Minibinder variants against CoA pyrophosphatase

Target, CoA pyrophosphatase: MDFDRVGAHDPVMVTGEKREAAIVIPVLSREGGEAILFTKRADHLSEHPGQMAFPGGGREPGDADLLATALREANEEIGLDPTAVHVVGRLDDIRTITGYSVRPFVGRIPDREYRPDDAEVAEIVTLPVAALTDLDNYESERRNHPHYGEVRLHFFYVDGYAVWGATAQMLVQLLELATDWEMPPEPDRYAGPGDDLPERVRDEGQ

Starting minibinder, 76 residues: SKIRQILMYLFALDPIFGPKLVDAAREVFNKHGGFESEEAFNELKERIKELFPELDDDEARKLAQIVADISKEALQ

This is the structural model for those sequences.
């Protein structure tokens, strides 16, 4: 991965939202290349199947800035030592339907085992960048969203995990910045608001 | 379930609180059979305010209305 291109990115900023949140996209360097760390939310704490996410959360009064927010949440969720993180840059801010702005940081972290340190995290998953950049593992669809208008939803399927939604949207931007990977110019399909989500992301019984 | 997929899509682009919103809305839907009754809508609004204490009543009502509207249209 080319981290200098991530650091050179001039991120689009969201201003004027009442509440702020931040995430860290954790990147590990391994012998076979880089991997990206995700959390999978505990499905026994909710009826929702475990969604793949990056560590993060809302800003709290004790946080000096949004980077401190992201690192505090990562420490709470996966035991990541804030002082071990090498921040390489930021992605564009995200405006959410709930009136948050979310700031994604890209951070290089030590290659070691991380484990859930929060009841809301069921699993920590690392996926190889080489697999995430294989277009056989990717699809996308275009859909109208009642808040955002027409959006392109991205889906990555690696090692039996599915990455989609906002996590995949950030992943697309990171991969296009830091690798030779390019999103295909056309989506695989157009979907109506009532159409089923792809089978690989659907909840089978709840 | 179809309602769960609709809610997952609605909150798909909220990376922090999307899953909790889906859970709260689904619980209200399962309890009341929808969001059309005043009781169901008000419970949805209050669940949103519990998740987002800093939202005022109008902001929570707007979000509750979006949830109710997409559920009605998608389940027709």
């Amino acid at each position: 991965m080319d981290f200098d291109r991530v650091g050179a990115h001039d991120p689009v900023m969201v201003t004027g939202e009442k509440r702020e949140a931040a995430i860290v996209i954790p990147v590990l360097s391994r012998e076979g290349g880089e991997a990206i760390l995700f959390t999978k939310r505990a499905d026994h704490l909710s009826e929702h199947p475990g969604q793949m996410a990056f560590p993060g959360g809302g800003r709290e009064p004790g946080d000096a800035d949004l980077l401190a927010t992201a690192l505090r949440e990562a420490n709470e969720e996966i035991g990541l030592d804030p002082t071990a993180v090498h921040v390489v840059g930021r992605l564009d801010d995200i405006r959410t339907i709930t009136g948050y702005s979310v700031r994604p940081f890209v951070g290089r972290i030590p290659d070691r085992e991380y484990r859930p340190d929060d009841a809301e995290v069921a699993e920590i998953v690392t996926l190889p960048v080489a697999a995430l950049t294989d277009l056989d593992n990717y699809e996308s669809e275009r859909r109208n969203h009642p808040h955002y208008g027409e959006v392109r939803l991205h889906f990555f399927y690696v090692d039996g995990y599915a990455v989609w939604g906002a996590t995949a949207q950030m992943l697309v931007q990171l991969l296009e910045l830091a690798t030779d990977w390019e999103m295909p110019p056309e989506p695989d399909r157009y979907a109506g608001p009532g159409d089923d989500l792809p089978e690989r992301v659907r909840d089978e019984g709840q | 379930s179809k309602i769960r997929q609709i809610l997952m899509y609605l909150f798909a682009l909220d990376p922090i609180f999307g899953p909790k919103l889906v859970d709260a809305a689904r619980e209200v839907f399962n309890k009341h059979g929808g969001f059309e009754s005043e009781e169901a809508f008000n419970e949805l609004k209050e669940r949103i305010k519990e998740l987002f204490p800093e939202l005022d009543d109008d902001e929570a009502r707007k979000l509750a209305q979006i949830v109710a509207d997409i559920s009605k249209e998608a389940l027709q």

In the starting model, the binder's first helix lay against target Arg143 to Pro146, Trp164 and the C-terminal stretch around Asp196. The loop after it reached target Thr96, Val102 and Ala166, helix 2 passed target Arg41 and Tyr100, and helix 4 touched target Ile97 and Pro146. All structures and binding outcomes here were computed, and none was measured. Each mutant was made from the best design at that point, called the template, and compared with it. Mutations always refer to the binder.

Tyr9Phe removed the hydroxyl from a helix 1 residue that rested on target Arg143, Asn144, His145 and Leu153 and hydrogen bonded to the backbone of Asn144 and His145. Predicted binding was improved, and this mutant became the template. Phe9 gave up the hydrogen bonds but kept its neighbors and added target Pro193. Elsewhere, binder Pro15 reached target Ile94, and binder Glu59 paired with target Arg19. The ring probably mattered more than the hydroxyl, whose bonds may not have repaid the cost of shedding water.

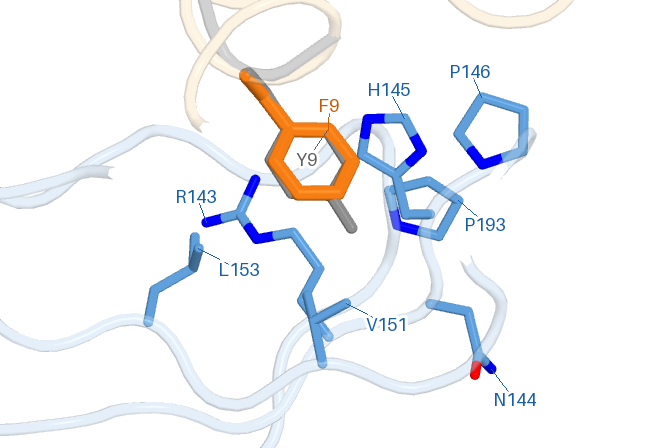
Tyr9Phe, with the old side chain in gray, the new one in orange and target residues, including Arg143, His145 and Pro193, in blue. These views use one predicted model apiece and draw its polar contacts as dashes; the discussion ignores those that don't recur across predictions.

Phe9Asp/Asp23Asn replaced that ring with an acid and neutralized a helix 2 residue that had a salt bridge to target Arg41, touched target Leu45 and lay near target Asp43. The modelled interaction got weaker, so the template was kept. Asp9 formed a salt bridge with target Arg143 and a backbone hydrogen bond to His145, but the ring's packing was gone. Asn23 retained only the Leu45 contact. Lost packing at position 9 seems the likelier cause, although the mutations were not tested separately.

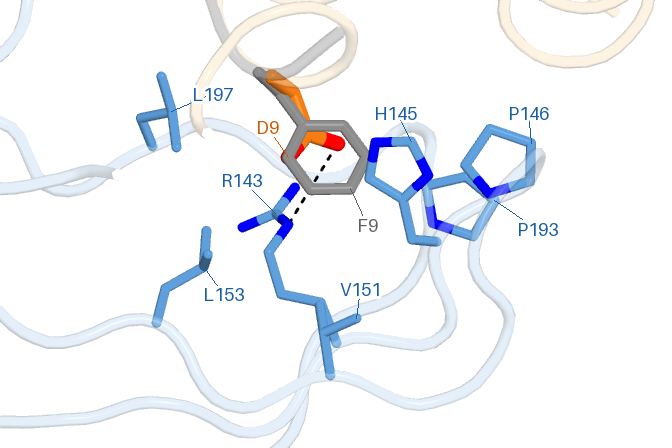
Phe9Asp among target Arg143, His145, Leu153 and Pro193.

Arg26Glu/Ile70Tyr changed a helix 2 residue that only grazed target Leu45 and a helix 4 residue that sat on target Pro146. The calculation favored the pair, and both were carried forward. Glu26 had no lasting target contact, while Tyr70 spanned target Pro146 and Pro193. Binder Ile66 and Ala74 gained contacts with Pro146 and Pro193, respectively, binder Phe9 traded Pro193 for target Val151, and binder Glu27 left Leu45. Broader packing of helix 4 on the prolines is a plausible reason, though the charge reversal may have contributed.

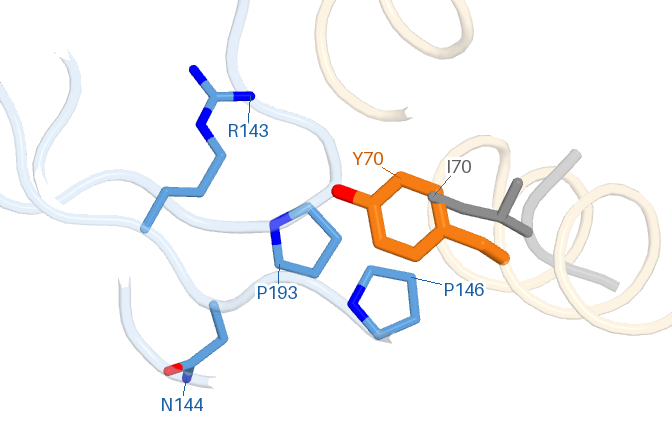
Ile70Tyr beside target Pro146 and Pro193.

Leu10Phe/Asp14Glu enlarged two side chains. In helix 1, Leu10 had touched target Pro146 and bonded through its backbone to His145; in the following loop, Asp14 had touched target Thr96 and hydrogen bonded to Thr98. Predicted binding was essentially unchanged, and neither mutation was kept. The old contacts survived and both new residues reached target Ile97, but binder Phe11, Leu13 and Pro15 lost touch with target Ile97, Gly165 and Met170, respectively. Gains and losses may have cancelled.

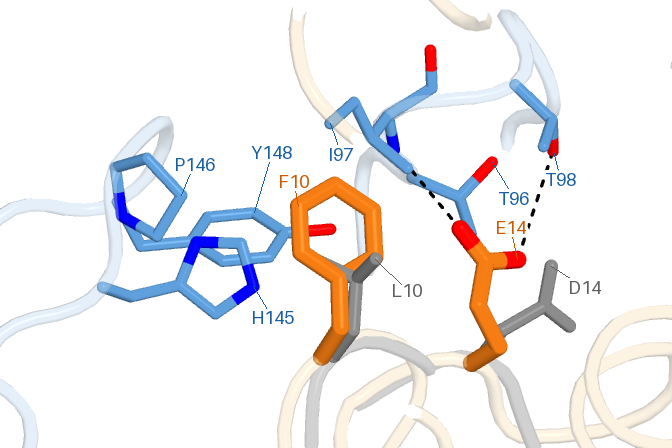
Leu10Phe and Asp14Glu with target Thr96, Ile97, Thr98, His145 and Pro146.

Leu10Ile/Phe52Val altered the same leucine next to target Pro146 and shrank a loop residue that lay on target Thr98 and Tyr100. The modelled interaction got stronger, making this the new template. Ile10 kept only its backbone bond to target His145, and Val52 touched only Thr98. Binder Phe17 now reached Thr98 too, and the backbone of binder Glu54 bonded to target Arg19, while binder Pro15 and Ile16 lost target Ile94 and Ile23. The smaller valine may have let its neighbors settle, but the contacts do not clearly explain the gain or assign it to either mutation.

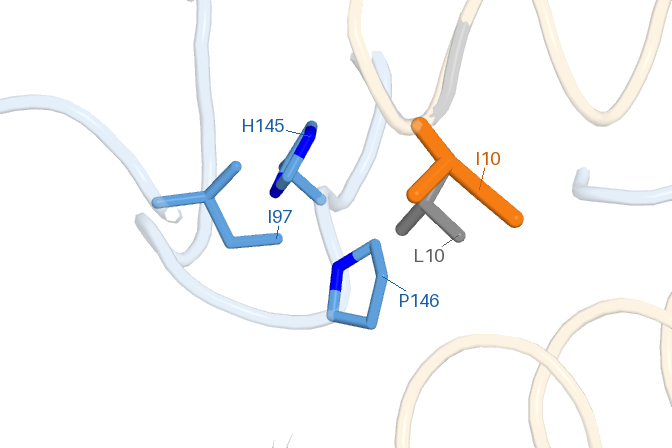
Leu10Ile near target Ile97, His145 and Pro146.

Gln5Asn/Glu54Asp shortened two polar residues. Gln5, in helix 1, had lain against target Asp196 and Arg202 and bonded to the backbone of Leu197, while the loop residue Glu54 had engaged target Arg19 and Tyr100. The pair was predicted to be harmless but brought no gain, and the template stood. Asn5 stayed on Arg202 and bonded to the backbone of target Asp203 instead, Asp54 kept the same partners, and binder Val52 reached Tyr100. The shorter side chains apparently made comparable interactions.

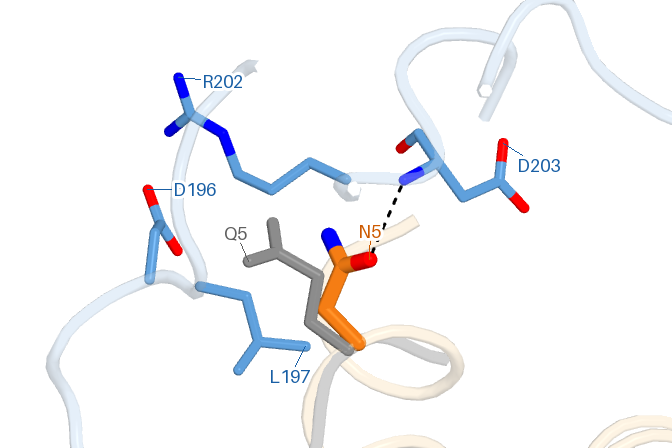
Gln5Asn with target Asp196, Leu197, Arg202 and Asp203.

Lys20His/Glu26Ile fell within helix 2, where Lys20 had a salt bridge to target Glu120 and Glu26 at most brushed target Leu45. The calculation had no clear preference, so the template was retained. His20 hydrogen bonded to Glu120, perhaps making up for the salt bridge, and Ile26 found no steady partner.

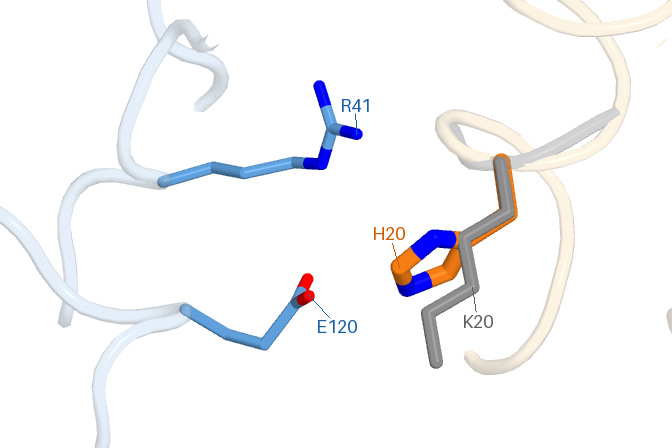
Lys20His near target Arg41 and Glu120.

Phe17His put a more polar ring at the start of helix 2, where phenylalanine had rested on target Thr98 and Tyr100. Predicted binding stayed about level, and the mutation was not adopted. His17 still lay on Tyr100 and now hydrogen bonded to Thr98, while binder Pro19 lost target Gln51. This partly polar patch seemed to accept either ring.

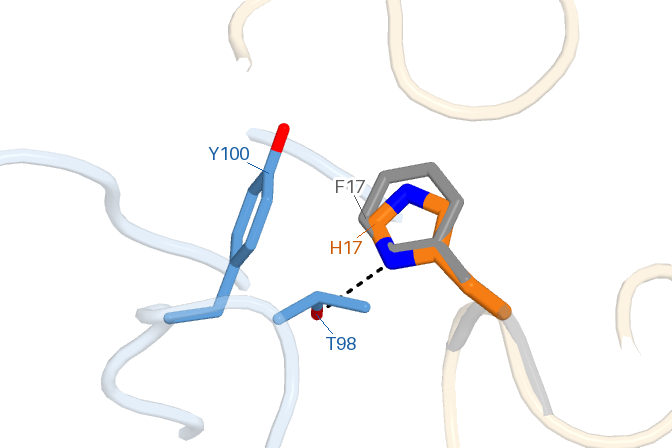
Phe17His against target Thr98 and Tyr100.

Pro19Asp/Asp23Glu changed two helix 2 neighbors of target Arg41: Pro19 had touched it along with target Gln51, and Asp23 had formed a salt bridge with it. The mutant was expected to bind about as well as the template, which stayed in place. Asp19 touched target Arg41 and Gly50 and bonded to the backbone of Gln51, and binder Lys20 also reached Arg41. Glu23 kept the salt bridge but came close to target Asp43, where repulsion may have offset the additions.

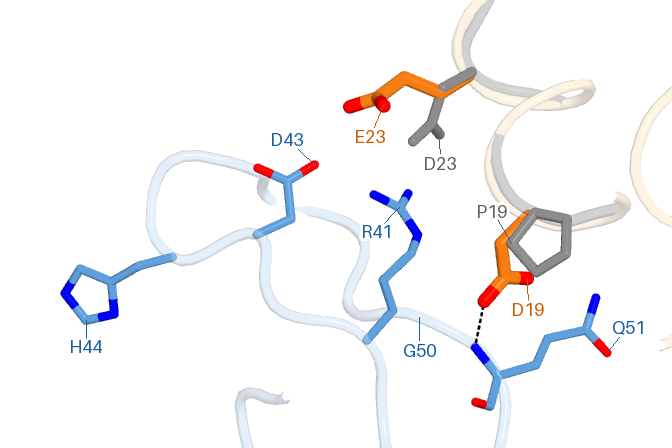
Pro19Asp and Asp23Glu with target Arg41, Asp43, Gly50 and Gln51.

Pro19Trp/Asp23Gln replaced the same partners of target Arg41 with a large ring and a neutral amide. The modelled interaction was about as strong as before, and the pair was set aside. Trp19 lay on target Arg41 and Glu120. Gln23 had no salt bridge, but it hydrogen bonded to target His44 and the backbone of Ala42 and touched Asp43 and Leu45. The charge at position 23 thus appeared replaceable, at least in this combination.

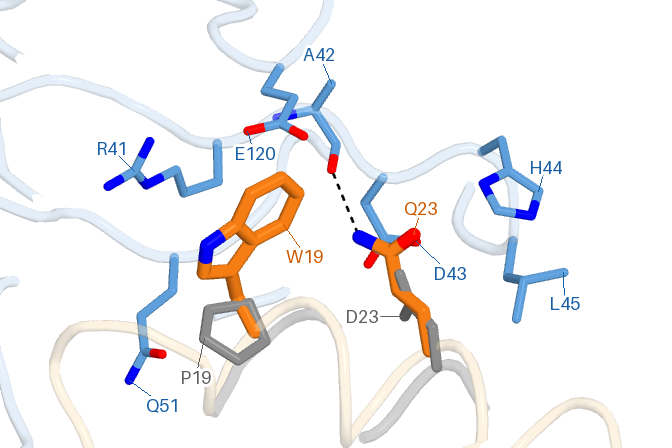
Pro19Trp and Asp23Gln with target Arg41, Ala42, His44 and Glu120.

Val52Tyr/Ala74Tyr introduced tyrosines at a loop position touching target Thr98 and a helix 4 position touching target Pro193. Predicted binding was reduced, and both were dropped. Tyr52 added target Tyr100 and Tyr74 added target Gly194, but binder Phe17 lost Thr98. That contact had appeared when position 52 became valine, so a ring there may hinder Phe17. Bulk at position 74 could also be responsible.

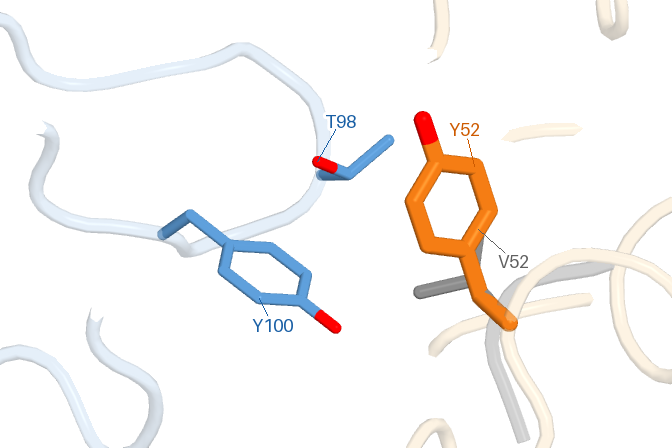
Val52Tyr beside target Thr98 and Tyr100.

Leu13Phe/Tyr70Phe enlarged a loop residue that touched target Tyr148, Val151 and Gly165, and took the hydroxyl off the ring lying on target Pro146 and Pro193. The calculation neither favored nor disfavored the pair, leaving the template as it was. Phe13 additionally reached target His145, Leu153 and Gln169, and Phe70 held both prolines. There was evidently room for a ring at position 13, but the contacts do not explain why the extra packing brought no benefit.

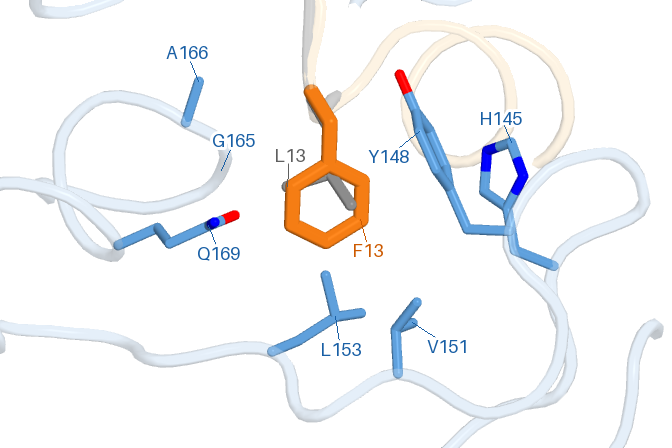
Leu13Phe among target His145, Tyr148, Val151, Leu153 and Gln169.

Leu13Phe/Phe17Glu combined the same loop substitution with an acid in place of the ring on target Thr98 and Tyr100. Predicted binding showed no real change, and neither was carried forward. Phe13 made the same wider contacts, and Glu17 touched only Tyr100. Binder Arg4 gained a salt bridge to target Asp203 and binder Ile16 reached Tyr100, while losses included binder Met8 on target Leu197 and the backbone bond from binder Glu54 to target Arg19. These scattered shifts may have balanced out.

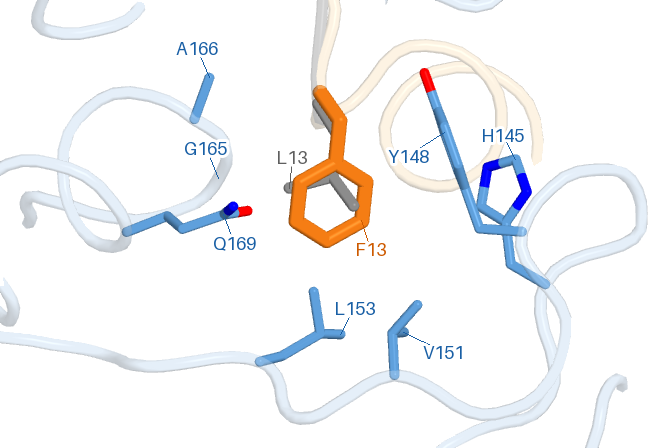
Leu13Phe with target Tyr148, Val151, Gly165 and Gln169.

Tyr70Phe was then made alone, in the residue spanning target Pro146 and Pro193. It was predicted to be harmless, with no advantage, so tyrosine remained. Phe70 covered the same prolines, suggesting that the ring did the packing and the hydroxyl added little.

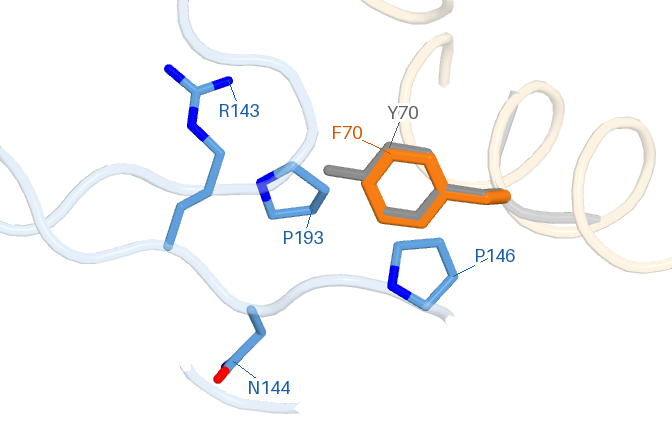
Tyr70Phe beside target Pro146 and Pro193.

Gln5Arg/Ile10Asn changed helix 1, where Gln5 had contacted target Asp196, Leu197 and Arg202, and Ile10 had a backbone bond to target His145. This mutant was expected to be a weaker binder and was not kept. Arg5 formed a salt bridge with Asp196, but lost the bond to Leu197 and placed its positive charge near Arg202. Asn10 preserved the backbone bond. Repulsion at position 5, loss of a hydrophobic side chain at position 10, or both could account for the result.

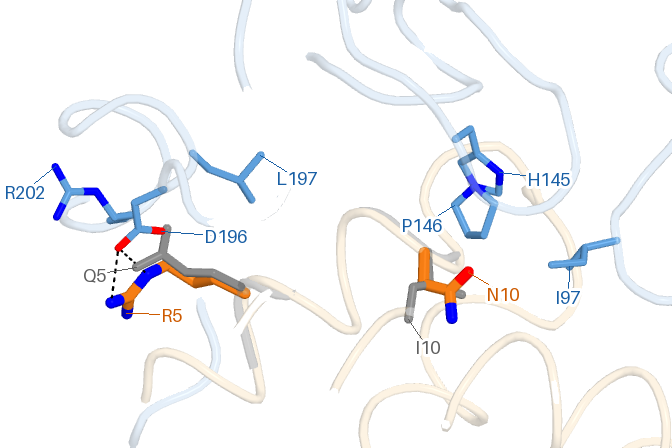
Gln5Arg and Ile10Asn with target His145, Asp196, Leu197 and Arg202.

Arg4Gln/Ala74Gly trimmed a helix 1 residue lying on target His48 and the helix 4 alanine on target Pro193. The modelled interaction held about steady, and the template was unchanged. Gln4 only skimmed His48, Gly74 scarcely reached target Pro193 and Gly194, and binder Gln5 gained a hydrogen bond to target Asp196. The diminished contacts were probably minor, or the new bond compensated.

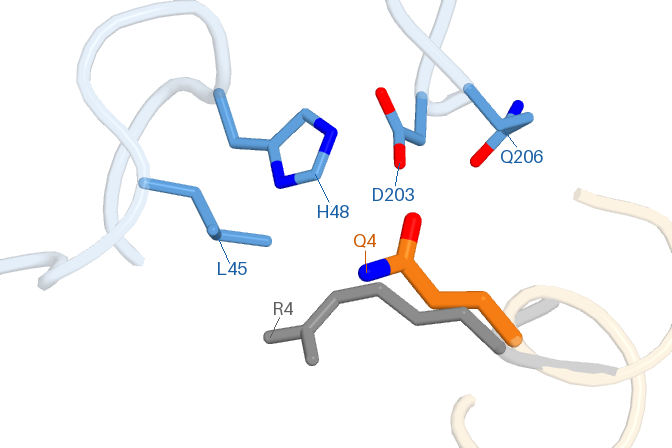
Arg4Gln near target Leu45, His48 and Asp203.

The best design overall was Tyr9Phe/Leu10Ile/Arg26Glu/Phe52Val/Ile70Tyr. Its predicted binding was greatly improved over the start, and its interface was modelled with confidence.

Final sequence: SKIRQILMFIFALDPIFGPKLVDAAEEVFNKHGGFESEEAFNELKERIKELVPELDDDEARKLAQIVADYSKEALQ

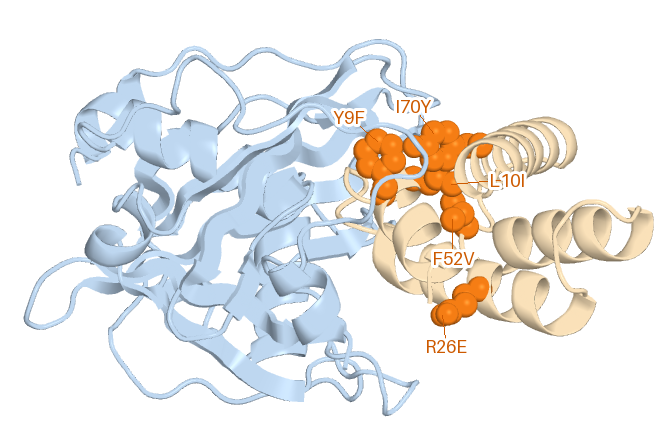
The final complex, with the target in pale blue, the binder in pale orange and the side chains that differ from the start as orange spheres.

Against this target, the predictions favored a largely hydrophobic center running from binder Met8 to Phe17. Phenylalanine suited position 9, against target Arg143 to His145, Val151 and Leu153. Position 10 fared best in designs with a hydrophobic side chain, and position 13 accepted leucine or phenylalanine. Binder Met8, Phe11, Ala12, Pro15 and Ile16 also lined the interface but were never varied. On the flanks, the favored designs had an aromatic ring at position 70 over target Pro146 and Pro193, and a small valine at position 52 by target Thr98, although each arrived with a second mutation.

The polar contacts were more forgiving. Binder positions 14, 20, 23 and 54 accepted replacements that still made hydrogen bonds or salt bridges, and position 17 tolerated polar residues, all without predicted gain. The calculation disfavored mutants with an acid at position 9, tyrosines at both 52 and 74, or arginine at 5 together with asparagine at 10. On the evidence of these paired mutations, those are the changes to avoid, even where they add a salt bridge or extra packing.